Side-chain substitutions in an antibody Fv against a bacterial biotin attachment protein

The starting design was an antibody Fv modelled against a biotin attachment protein from bacteria. All structures and binding outcomes here were estimated by computation, and none was measured.

Target: MAEFTMVLPQYGMGMQDGEIVRWLKQPGDAVEEGENLVEVEAAKTTVEVPSPVSGTLLRIIAGEGETIDVREPIAVIETG

Starting design: VH: QVQLQQPGAELVKPGASVKLSCKASGYTFTNYQMHWVKQRPGHGLEWIGEIDPKNGDTNYNEKIQKKATLTADKSSSTAFMQLSSLTSEDSAVYYCARDLYQYAMDVWGAGTTVTVSS VL: DILLTQSPAILSVSPGERVSFSCRASQSDNYFLHWYQQRTNGSPRLLIKYDNILQSGIPSRFSGSGSGTDFTLSINSVESEDIANYYCQQDDGLTATFGSGTKLEIK

Structure prediction before any mutation:
């Protein structure tokens, strides 16, 4: 079992941060690669961020309402 | 089952344009970004740019001369790259590759060989 | 801008030997590094994503390690089908960058 740190991806040139709108999964939930885990607002667009890996969502790092810089940690997923 | 289908070859004259296609199948086209990568004979891989088929947003490699315009057609699940004002330096294999917003290109097309000759 | 330096340009080993491919990034920006294999006349194939996550369908003899600026792809017992070019790749949030590649030859 390994831990994977999920980071906020960059959507579009010039994006520097995003606000966590809501989590679609909770710690303990199984997640599949490509499954949307969290809604993020960047600029004036809401995007759903998919899981980069399959596994189990272990913990949420960036809570709802928090503004997180791109490429900063937002969650931990247990793999393998 | 996941596939990106590209035509094998294009022969074009200097100064002309060509539009390369990349037809996706076996997955939801609008859920993945599509990247384009150039490889000249005997050279490494050079990233050209990407398109998000969901909304048409594009991002291009600013370190190279802009030759490419990327588009996508949701109804046919096909991404396109138009290359313009072709010279011999544009002779290369051009790949499309999909990515789940992580710059990790997990499925690649077979590539289209573009030959620019007079 | 990220510059990815792969060394050496050519690795020549005997079947069954362990081989390691080096990739050095010019910056430590906590970005993940990915590894690709490209056989002669073939398309690139993703081997390792996120530094060390082996992709489905890739033989377990392949592994990835490293962090920060120094990354390694390893094959613990080289087979003839492993003859290929190997590329590392990162991004800086704006541009994806590939390393120059290392060619693996079997003696």
């Amino acid at each position: 079992m390994a831990e994977f740190t999920m980071v906020l991806p960059q959507y579009g040139m010039g994006m520097q941060d995003g606000e966590i709108v809501r989590w679609l999964k909770q710690p303990g939930d199984a997640v599949e690669e490509g499954e949307n885990l969290v809604e993020v607002e960047a600029a004036k667009t809401t995007v759903e961020v998919p899981s980069p890996v399959s596994g189990t969502l272990l913990r949420i790092i960036a809570g709802e309402g928090e503004t997180i810089d791109v490429r900063e940690p937002i969650a931990v997923i247990e793999t393998g | 089952q996941v596939q990106l289908q590209q035509p094998g070859a294009e022969l074009v004259k200097p100064g002309a344009s060509v539009k390369l296609s990349c037809k996706a199948s076996g997955y939801t086209f609008t859920n993945y970004q599509m990247h384009w990568v150039k490889q000249r004979p005997g050279h490494g891989l050079e990233w050209i740019g990407e398109i998000d088929p969901k909304n048409g947003d594009t991002n291009y490699n600013e370190k190279i001369q802009k030759k490419a315009t990327l588009t996508a057609d949701k109804s046919s699940s096909t991404a396109f790259m138009q290359l313009s004002s072709l010279t011999s330096e544009d002779s290369a294999v051009y790949y499309c590759a999909r990515d789940l917003y992580q710059y990790a290109m997990d499925v690649w097309g077979a590539g289209t060989t573009v030959t620019v000759s007079s | 801008d990220i510059l990815l330096t792969q060394s050496p340009a050519i690795l020549s080993v005997s079947p069954g030997e362990r081989v390691s491919f080096s990739c050095r990034a010019s910056q430590s920006d906590n970005y993940f590094l990915h590894w690709y294999q490209q056989r002669t006349n073939g398309s690139p194939r993703l081997l390792i994503k996120y530094d060390n996550i082996l992709q489905s369908g890739i033989p377990s003899r392949f592994s990835g390690s490293g962090s920060g600026t120094d990354f390694t792809l390893s094959i613990n017992s080289v087979e003839s089908e492993d003859i290929a070019n190997y590329y590392c790749q990162q991004d800086d949030g704006l541009t994806a960058t590939f390393g120059s590649g290392t060619k693996l030859e079997i003696k």

Binder residues carry H: for the heavy chain or L: for the light chain, numbered sequentially along each chain. Residues without a prefix belong to the target.

In CDR-H3, H:Leu100 lay against Gly34 and Pro50, H:Tyr101 against Tyr11, and H:Gln102 against Pro52. L:Phe32 and L:Tyr50 met the strand residue Phe4, with L:Tyr50 also covering Pro52 and Val53. L:Lys49 formed a salt bridge with Glu33 and a hydrogen bond to the Pro52 backbone. Arg71 was held by L:Tyr31 and L:Asp91, while L:Gly93 and L:Leu94 reached the loop bearing Gln10 and Met13. Each trial modified the best design so far, called the parent.

Trial 1. The substitutions were glutamate in place of H:Gln102, which had touched Pro52, and asparagine in place of L:Tyr31, which had rested on Arg71. For this pair, predicted binding was far lower, and the parent stayed. No reliable pose emerged. A charge beside proline or the loss of a ring against arginine could each have been responsible.

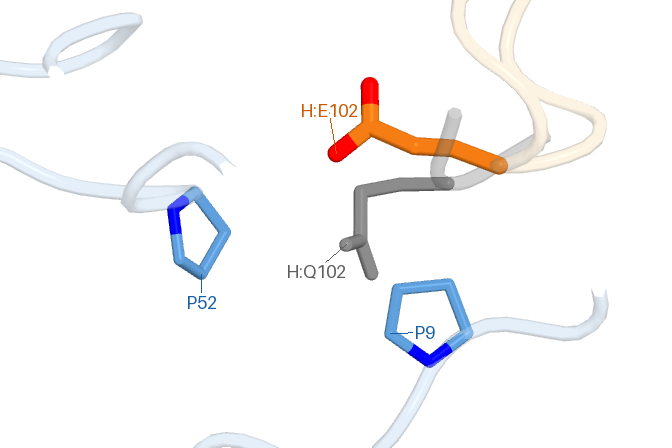
Glutamate in place of H:Gln102 near Pro9 and Pro52, with the old side chain gray, the new one orange and target residues blue. Only one of the repeated predictions is pictured each time, with dashes for its possible hydrogen bonds; the text follows the consensus of the predictions, so the two can differ.

Trial 2. In CDR-L3, tryptophan went in place of L:Asp91, the salt-bridge partner of Arg71, and leucine in place of L:Gly93, whose backbone had hydrogen-bonded to Gln10. With these included, the binder was predicted to underperform the parent, and both were dropped. Its placement was uncertain. Tryptophan cannot supply the negative charge, and the added bulk may have crowded the loop.

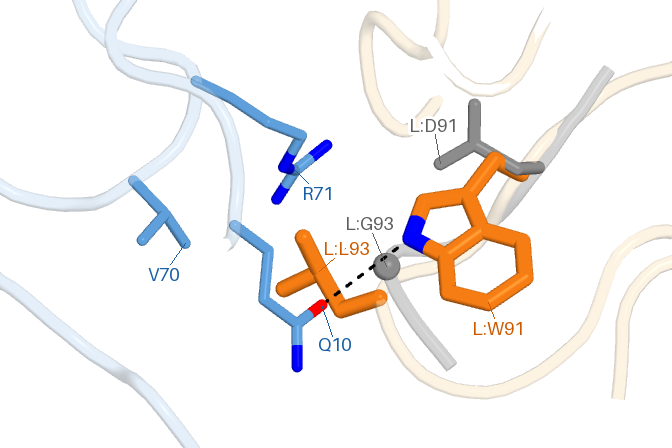
Tryptophan in place of L:Asp91 and leucine in place of L:Gly93, with Gln10, Val70 and Arg71.

Trial 3. Alanine was tried in place of H:Leu100, which had packed against Gly34 and Pro50. The computed outcome was a greatly destabilized complex, so leucine remained. The model found no dependable pose. Glycine and proline offer a shallow surface for nonpolar contact, and a methyl group was probably too short to cover it.

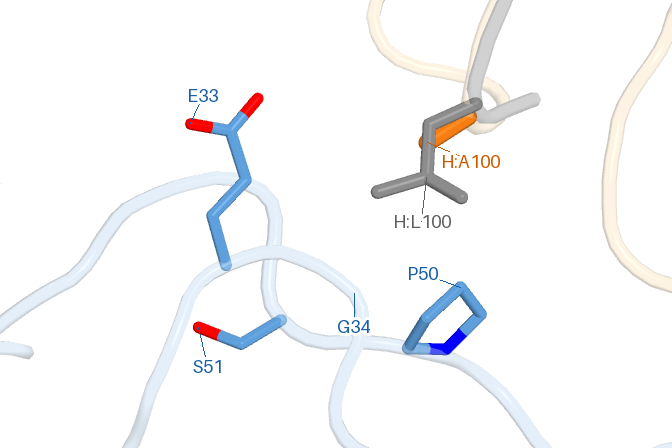
Alanine in place of H:Leu100, with Glu33, Gly34, Pro50 and Ser51.

Trial 4. Arginine stood in place of H:Tyr101, the neighbour of Tyr11. This binder fell short of the parent in predicted binding and was set aside. No pose could be trusted, but a charged group plausibly suited the nearby aromatic and proline rings poorly.

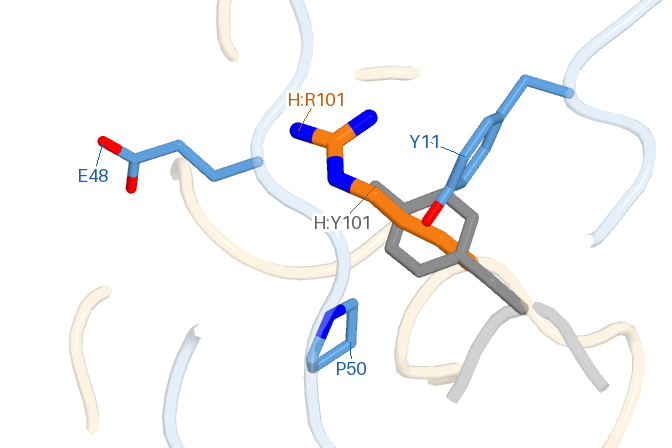
Arginine in place of H:Tyr101, with Tyr11, Glu48 and Pro50.

Trial 5. Leucine was put in place of the same H:Tyr101, which had lain against Tyr11. Next to the parent, this variant was predicted to bind far better, and it became the new parent. Leucine packed against Pro9, Pro50 and Pro52, although L:Gly93 lost its bond to Gln10. Covering these nonpolar rings apparently mattered more than touching Tyr11.

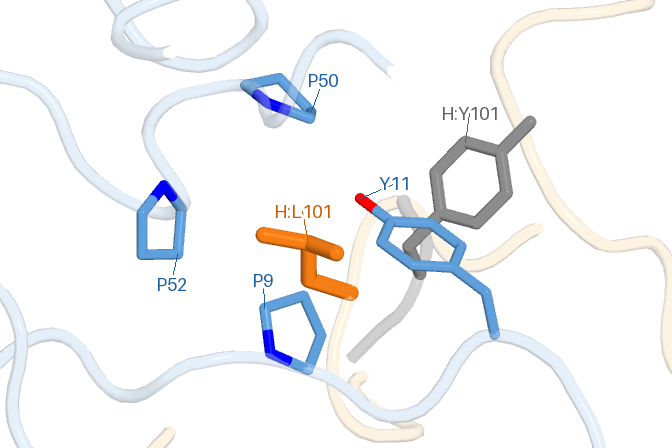
Leucine in place of H:Tyr101, with Pro9, Tyr11, Pro50 and Pro52.

Trial 6. Threonine went in place of H:Asp106, which had sat near the like charge of Glu33, and glycine in place of L:Asn30, whose backbone had bonded to Arg71. With both present, the modelled hold on the target loosened, and neither was kept. Threonine only grazed Glu33, and glycine made no lasting contact. H:Tyr103 gained Pro9 and Pro50, but H:Leu101 left Pro52. Any relief of repulsion seemed to be outweighed by these losses.

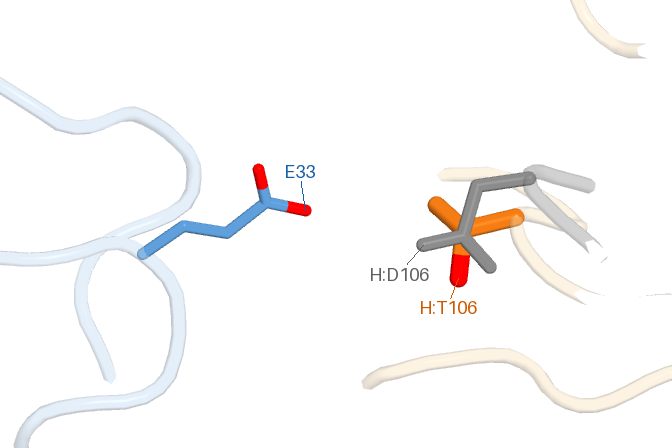
Threonine in place of H:Asp106, with Glu33.

Trial 7. Phenylalanine in place of L:Tyr31 removed only the hydroxyl from a ring lying against Arg71. For this substitution, predicted binding was lower, so tyrosine stayed. The ring still met Arg71, but the pose shifted. H:Leu101 left Pro52 and picked up Tyr11 and Val49, and L:Lys49 lost its bond to Pro52. The hydroxyl may have helped set the pose, though the contacts did not show how.

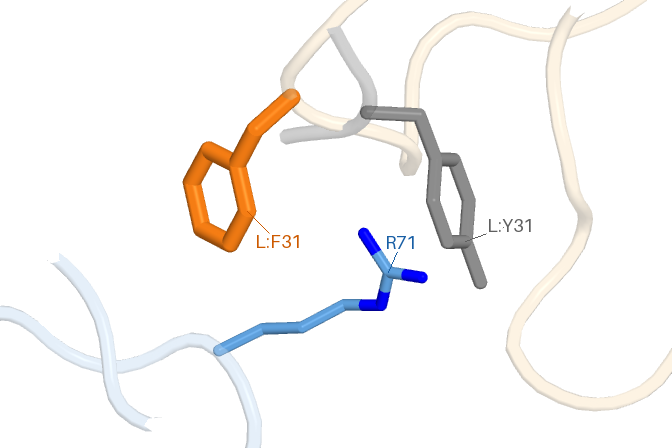
Phenylalanine in place of L:Tyr31, with Arg71.

Trial 8. Lysine was introduced in place of H:Asn31, which had no stable target contact, and glutamate in place of L:Asp91, which had paired with Arg71. With these included, the binder was expected to outbind the parent by a wide margin, and both were carried forward. Lysine packed against Gly34 and hydrogen-bonded to its backbone, while glutamate kept the salt bridge and H:Leu101 let go of Pro50. Longer side chains may have reached their partners more easily, but neither substitution was tested alone.

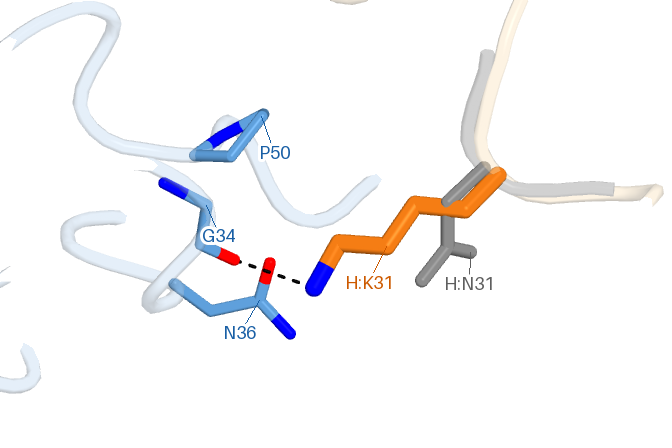
Lysine in place of H:Asn31, with Gly34, Asn36 and Pro50.

Trial 9. Proline went in place of H:Leu101, which had covered Pro9 and Pro52, and arginine in place of L:Tyr50, which had covered Phe4, Pro52 and Val53. The computed outcome was a much less stable complex, and the pair was discarded. No convincing pose remained. Proline could have distorted CDR-H3, and arginine brought charge to a hydrophobic patch.

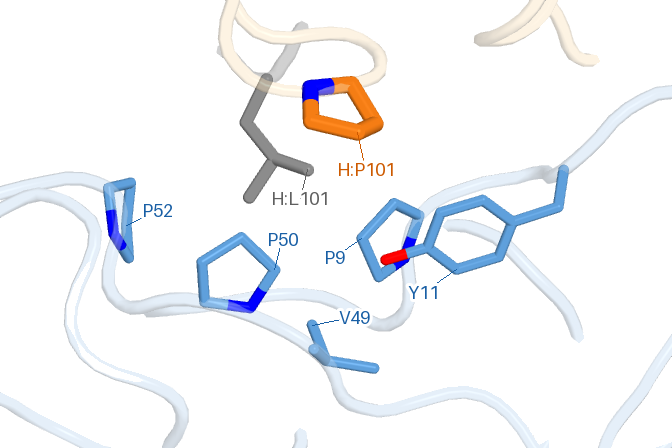
Proline in place of H:Leu101, with Pro9, Tyr11, Val49, Pro50 and Pro52.

Trial 10. Leucine was tried in place of L:Phe32, whose ring had met Phe4. This binder underperformed the parent in predicted binding and was not retained. Leucine found no consistent partner, and H:Lys31 stopped packing on Gly34, although H:Leu101 regained Pro50. Reaching Phe4 from here probably required the larger, flat ring.

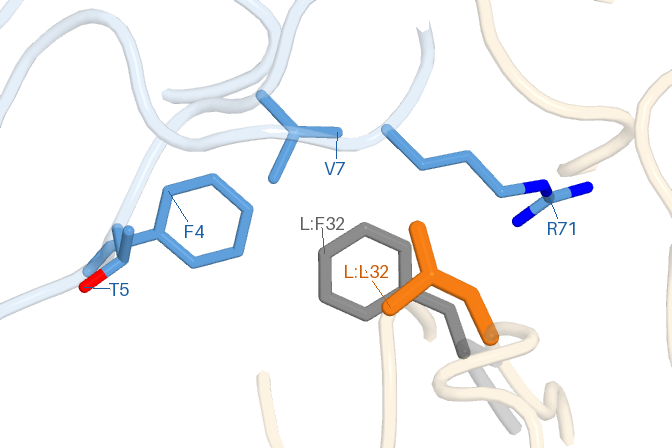
Leucine in place of L:Phe32, with Phe4, Thr5, Val7 and Arg71.

Trial 11. Phenylalanine went in place of both L:Tyr50, on Phe4, Pro52 and Val53, and L:Leu94, on Gln10 and Met13. Next to the parent, the variant was predicted to bind far worse, and it was dropped. L:Phe50 kept its partners, L:Phe94 added Tyr11 and Gly12, and CDR-H3 gained contact with Pro50. However, H:Leu101 left Pro52, H:Lys31 stopped packing on Gly34, and L:Asn30 released Arg71. The new contacts apparently could not compensate for those lost.

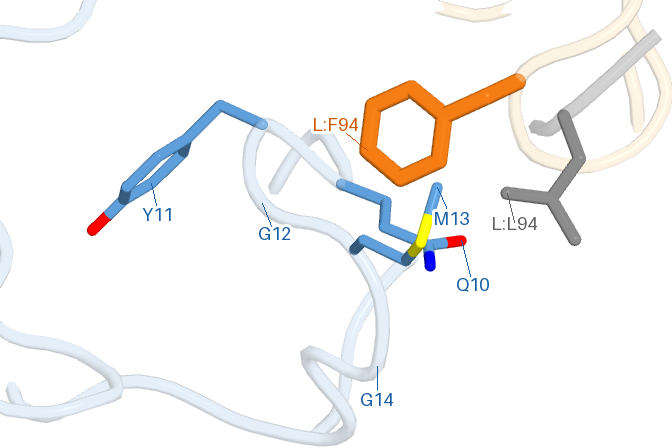
Phenylalanine in place of L:Leu94, with Gln10, Tyr11, Gly12 and Met13.

Trial 12. Phenylalanine in place of L:Tyr50, on the Phe4 patch, was combined with tyrosine in place of L:Glu91, the partner of Arg71. With both present, the modelled hold loosened greatly, and the parent stood. L:Phe50 missed Val53, and L:Tyr91 merely brushed Gln10. Packing by H:Lys31 on Gly34 and H:Leu101 on Pro52 again disappeared. The lost salt bridge was a likely cost, but L:Phe50, shared with trial 11, may also have contributed.

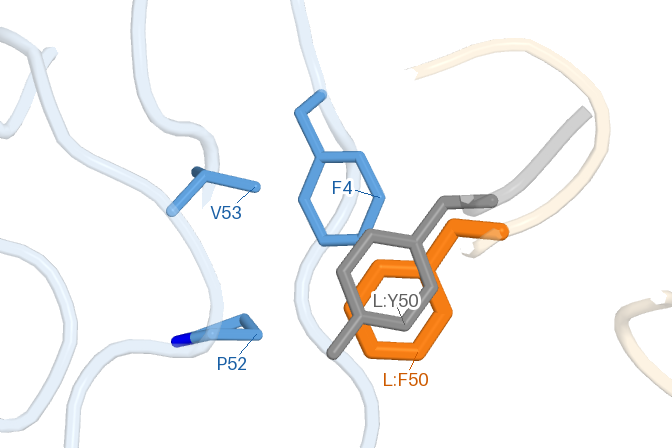
Phenylalanine in place of L:Tyr50, with Phe4, Pro52 and Val53.

Trial 13. Tyrosine returned in place of H:Leu101, which had lain on Pro9 and Pro52. For this reversal, predicted binding was far lower, so leucine stayed. The ring went back to Tyr11, H:Gln102 took up Pro52, and L:Asn30 lost its bond to Arg71. As trial 5 had suggested, position 101 seemed more useful on the prolines.

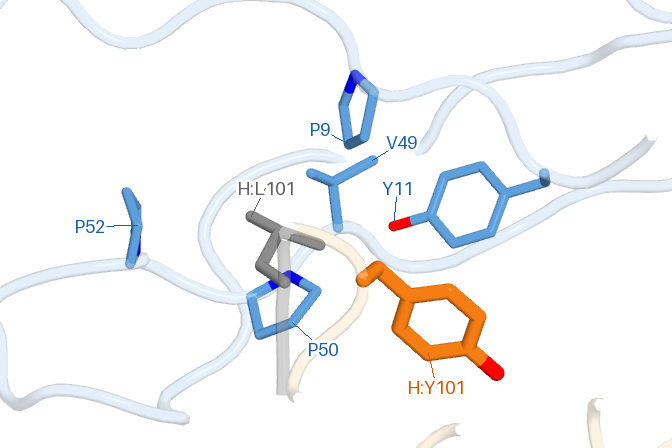
Tyrosine in place of H:Leu101, with Pro9, Tyr11, Val49, Pro50 and Pro52.

Trial 14. Isoleucine went in place of H:Lys31, which had bonded to Gly34, and threonine in place of L:Asp92, which had only skimmed Arg71. With these included, the binder was predicted to trail the parent badly, and both were rejected. Neither new residue held a contact, and Arg71 lost its links to L:Asn30 and L:Glu91. Isoleucine has no side-chain hydrogen-bond donor, and the removed acid may have helped position Arg71.

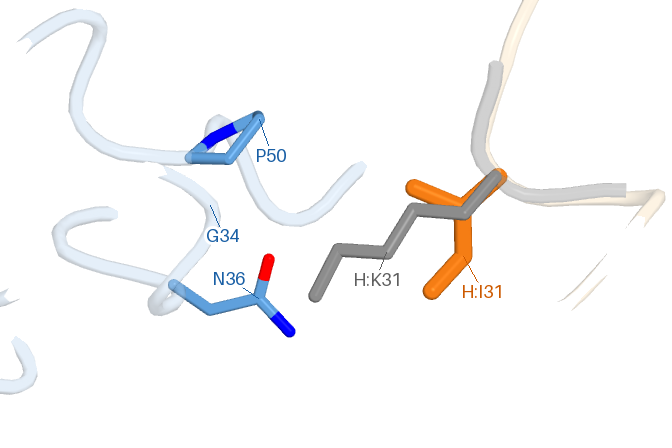
Isoleucine in place of H:Lys31, with Gly34, Asn36 and Pro50.

Trial 15. Tyrosine in place of H:Leu101, on Pro9 and Pro52, was paired with glutamate in place of H:Gln102, which had lightly touched Val7, Pro9 and Arg71. The computed outcome was a strongly destabilized complex, and the parent was kept. Unlike tyrosine alone, this pair gave no reliable pose. Together with trial 1, that suggested an acid at H:102 suited its largely nonpolar surroundings poorly.

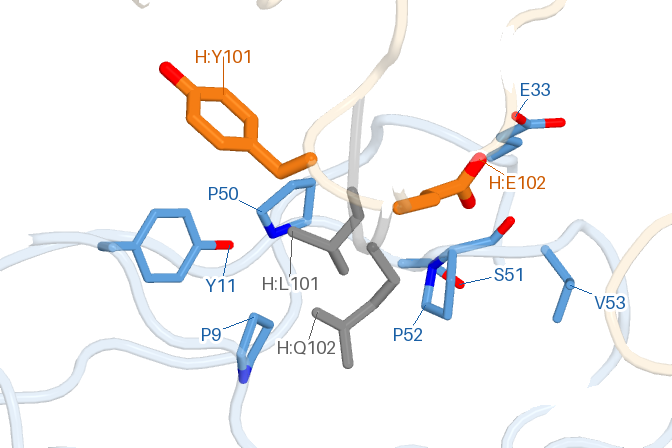
Tyrosine in place of H:Leu101 and glutamate in place of H:Gln102, with Pro9, Tyr11, Pro50 and Pro52.

Trial 16. Tyrosine again went in place of H:Leu101, on Pro9 and Pro52, now with leucine in place of H:Gln102, at the edge of Val7, Pro9 and Arg71. This binder outperformed the parent in predicted binding and replaced it. H:Leu102 packed on Pro9, while H:Tyr101 lay against Phe4, Met6, Pro9 and Pro52 and hydrogen-bonded to the Val7 backbone. L:Lys49 lost its bond to Pro52. Only H:Leu102 distinguished this design from trial 13, so it probably allowed the tyrosine to settle in this new site.

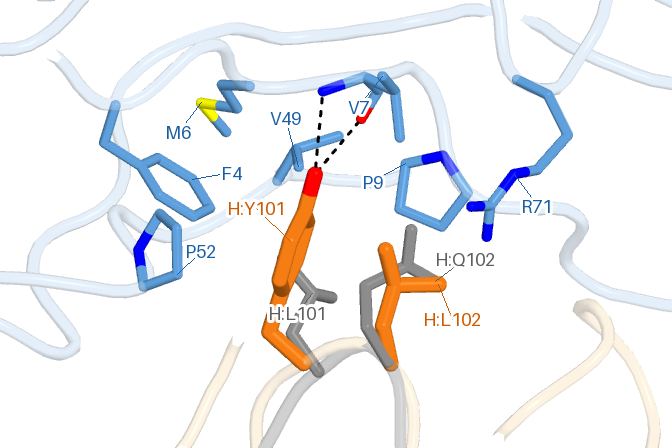
Tyrosine in place of H:Leu101 and leucine in place of H:Gln102, with Phe4, Met6, Val7, Pro9 and Pro52.

The design from trial 16 was the best overall, with a confidently modelled interface and far better predicted binding than the start. It differed from the start by H:Lys31, H:Leu102 and L:Glu91.

Final design: VH: QVQLQQPGAELVKPGASVKLSCKASGYTFTKYQMHWVKQRPGHGLEWIGEIDPKNGDTNYNEKIQKKATLTADKSSSTAFMQLSSLTSEDSAVYYCARDLYLYAMDVWGAGTTVTVSS VL: DILLTQSPAILSVSPGERVSFSCRASQSDNYFLHWYQQRTNGSPRLLIKYDNILQSGIPSRFSGSGSGTDFTLSINSVESEDIANYYCQQEDGLTATFGSGTKLEIK

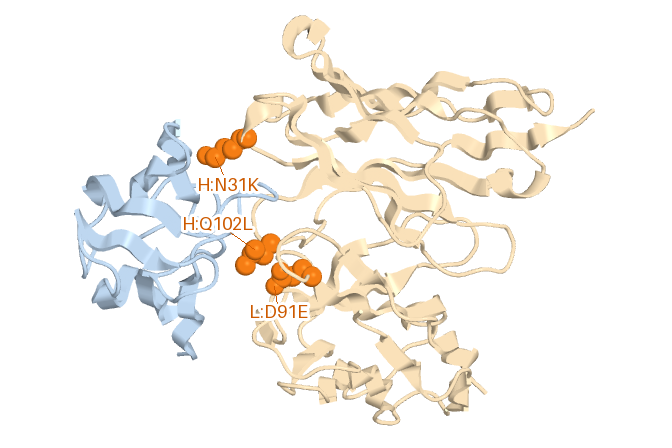
The whole final complex, with the target pale blue, the binder pale orange and side chains that differ from the start as orange spheres.

Above all, the predictions favored hydrophobic cover for Phe4, Pro9, Pro50 and Pro52. That meant leucine at H:100, an aromatic ring at L:32, and side chains at H:101 and H:102 chosen together. Leucine suited H:101 beside glutamine, but tyrosine with H:Leu102 did better still. The best design also kept L:Tyr50 on this patch and L:Leu94 by Met13.

Around that core, the favored designs offered Arg71 an acid at L:91, the L:Tyr31 ring and the L:Asn30 backbone. They placed L:Lys49 by Glu33 and H:Lys31 by the Gly34 backbone. The predictions argued against shrinking H:Leu100 or L:Phe32, arginine at H:101, and removing the L:Tyr31 hydroxyl. Glutamate at H:102, aromatics at L:91 and replacements of L:Tyr50 also looked best avoided, although each was seen only alongside another substitution.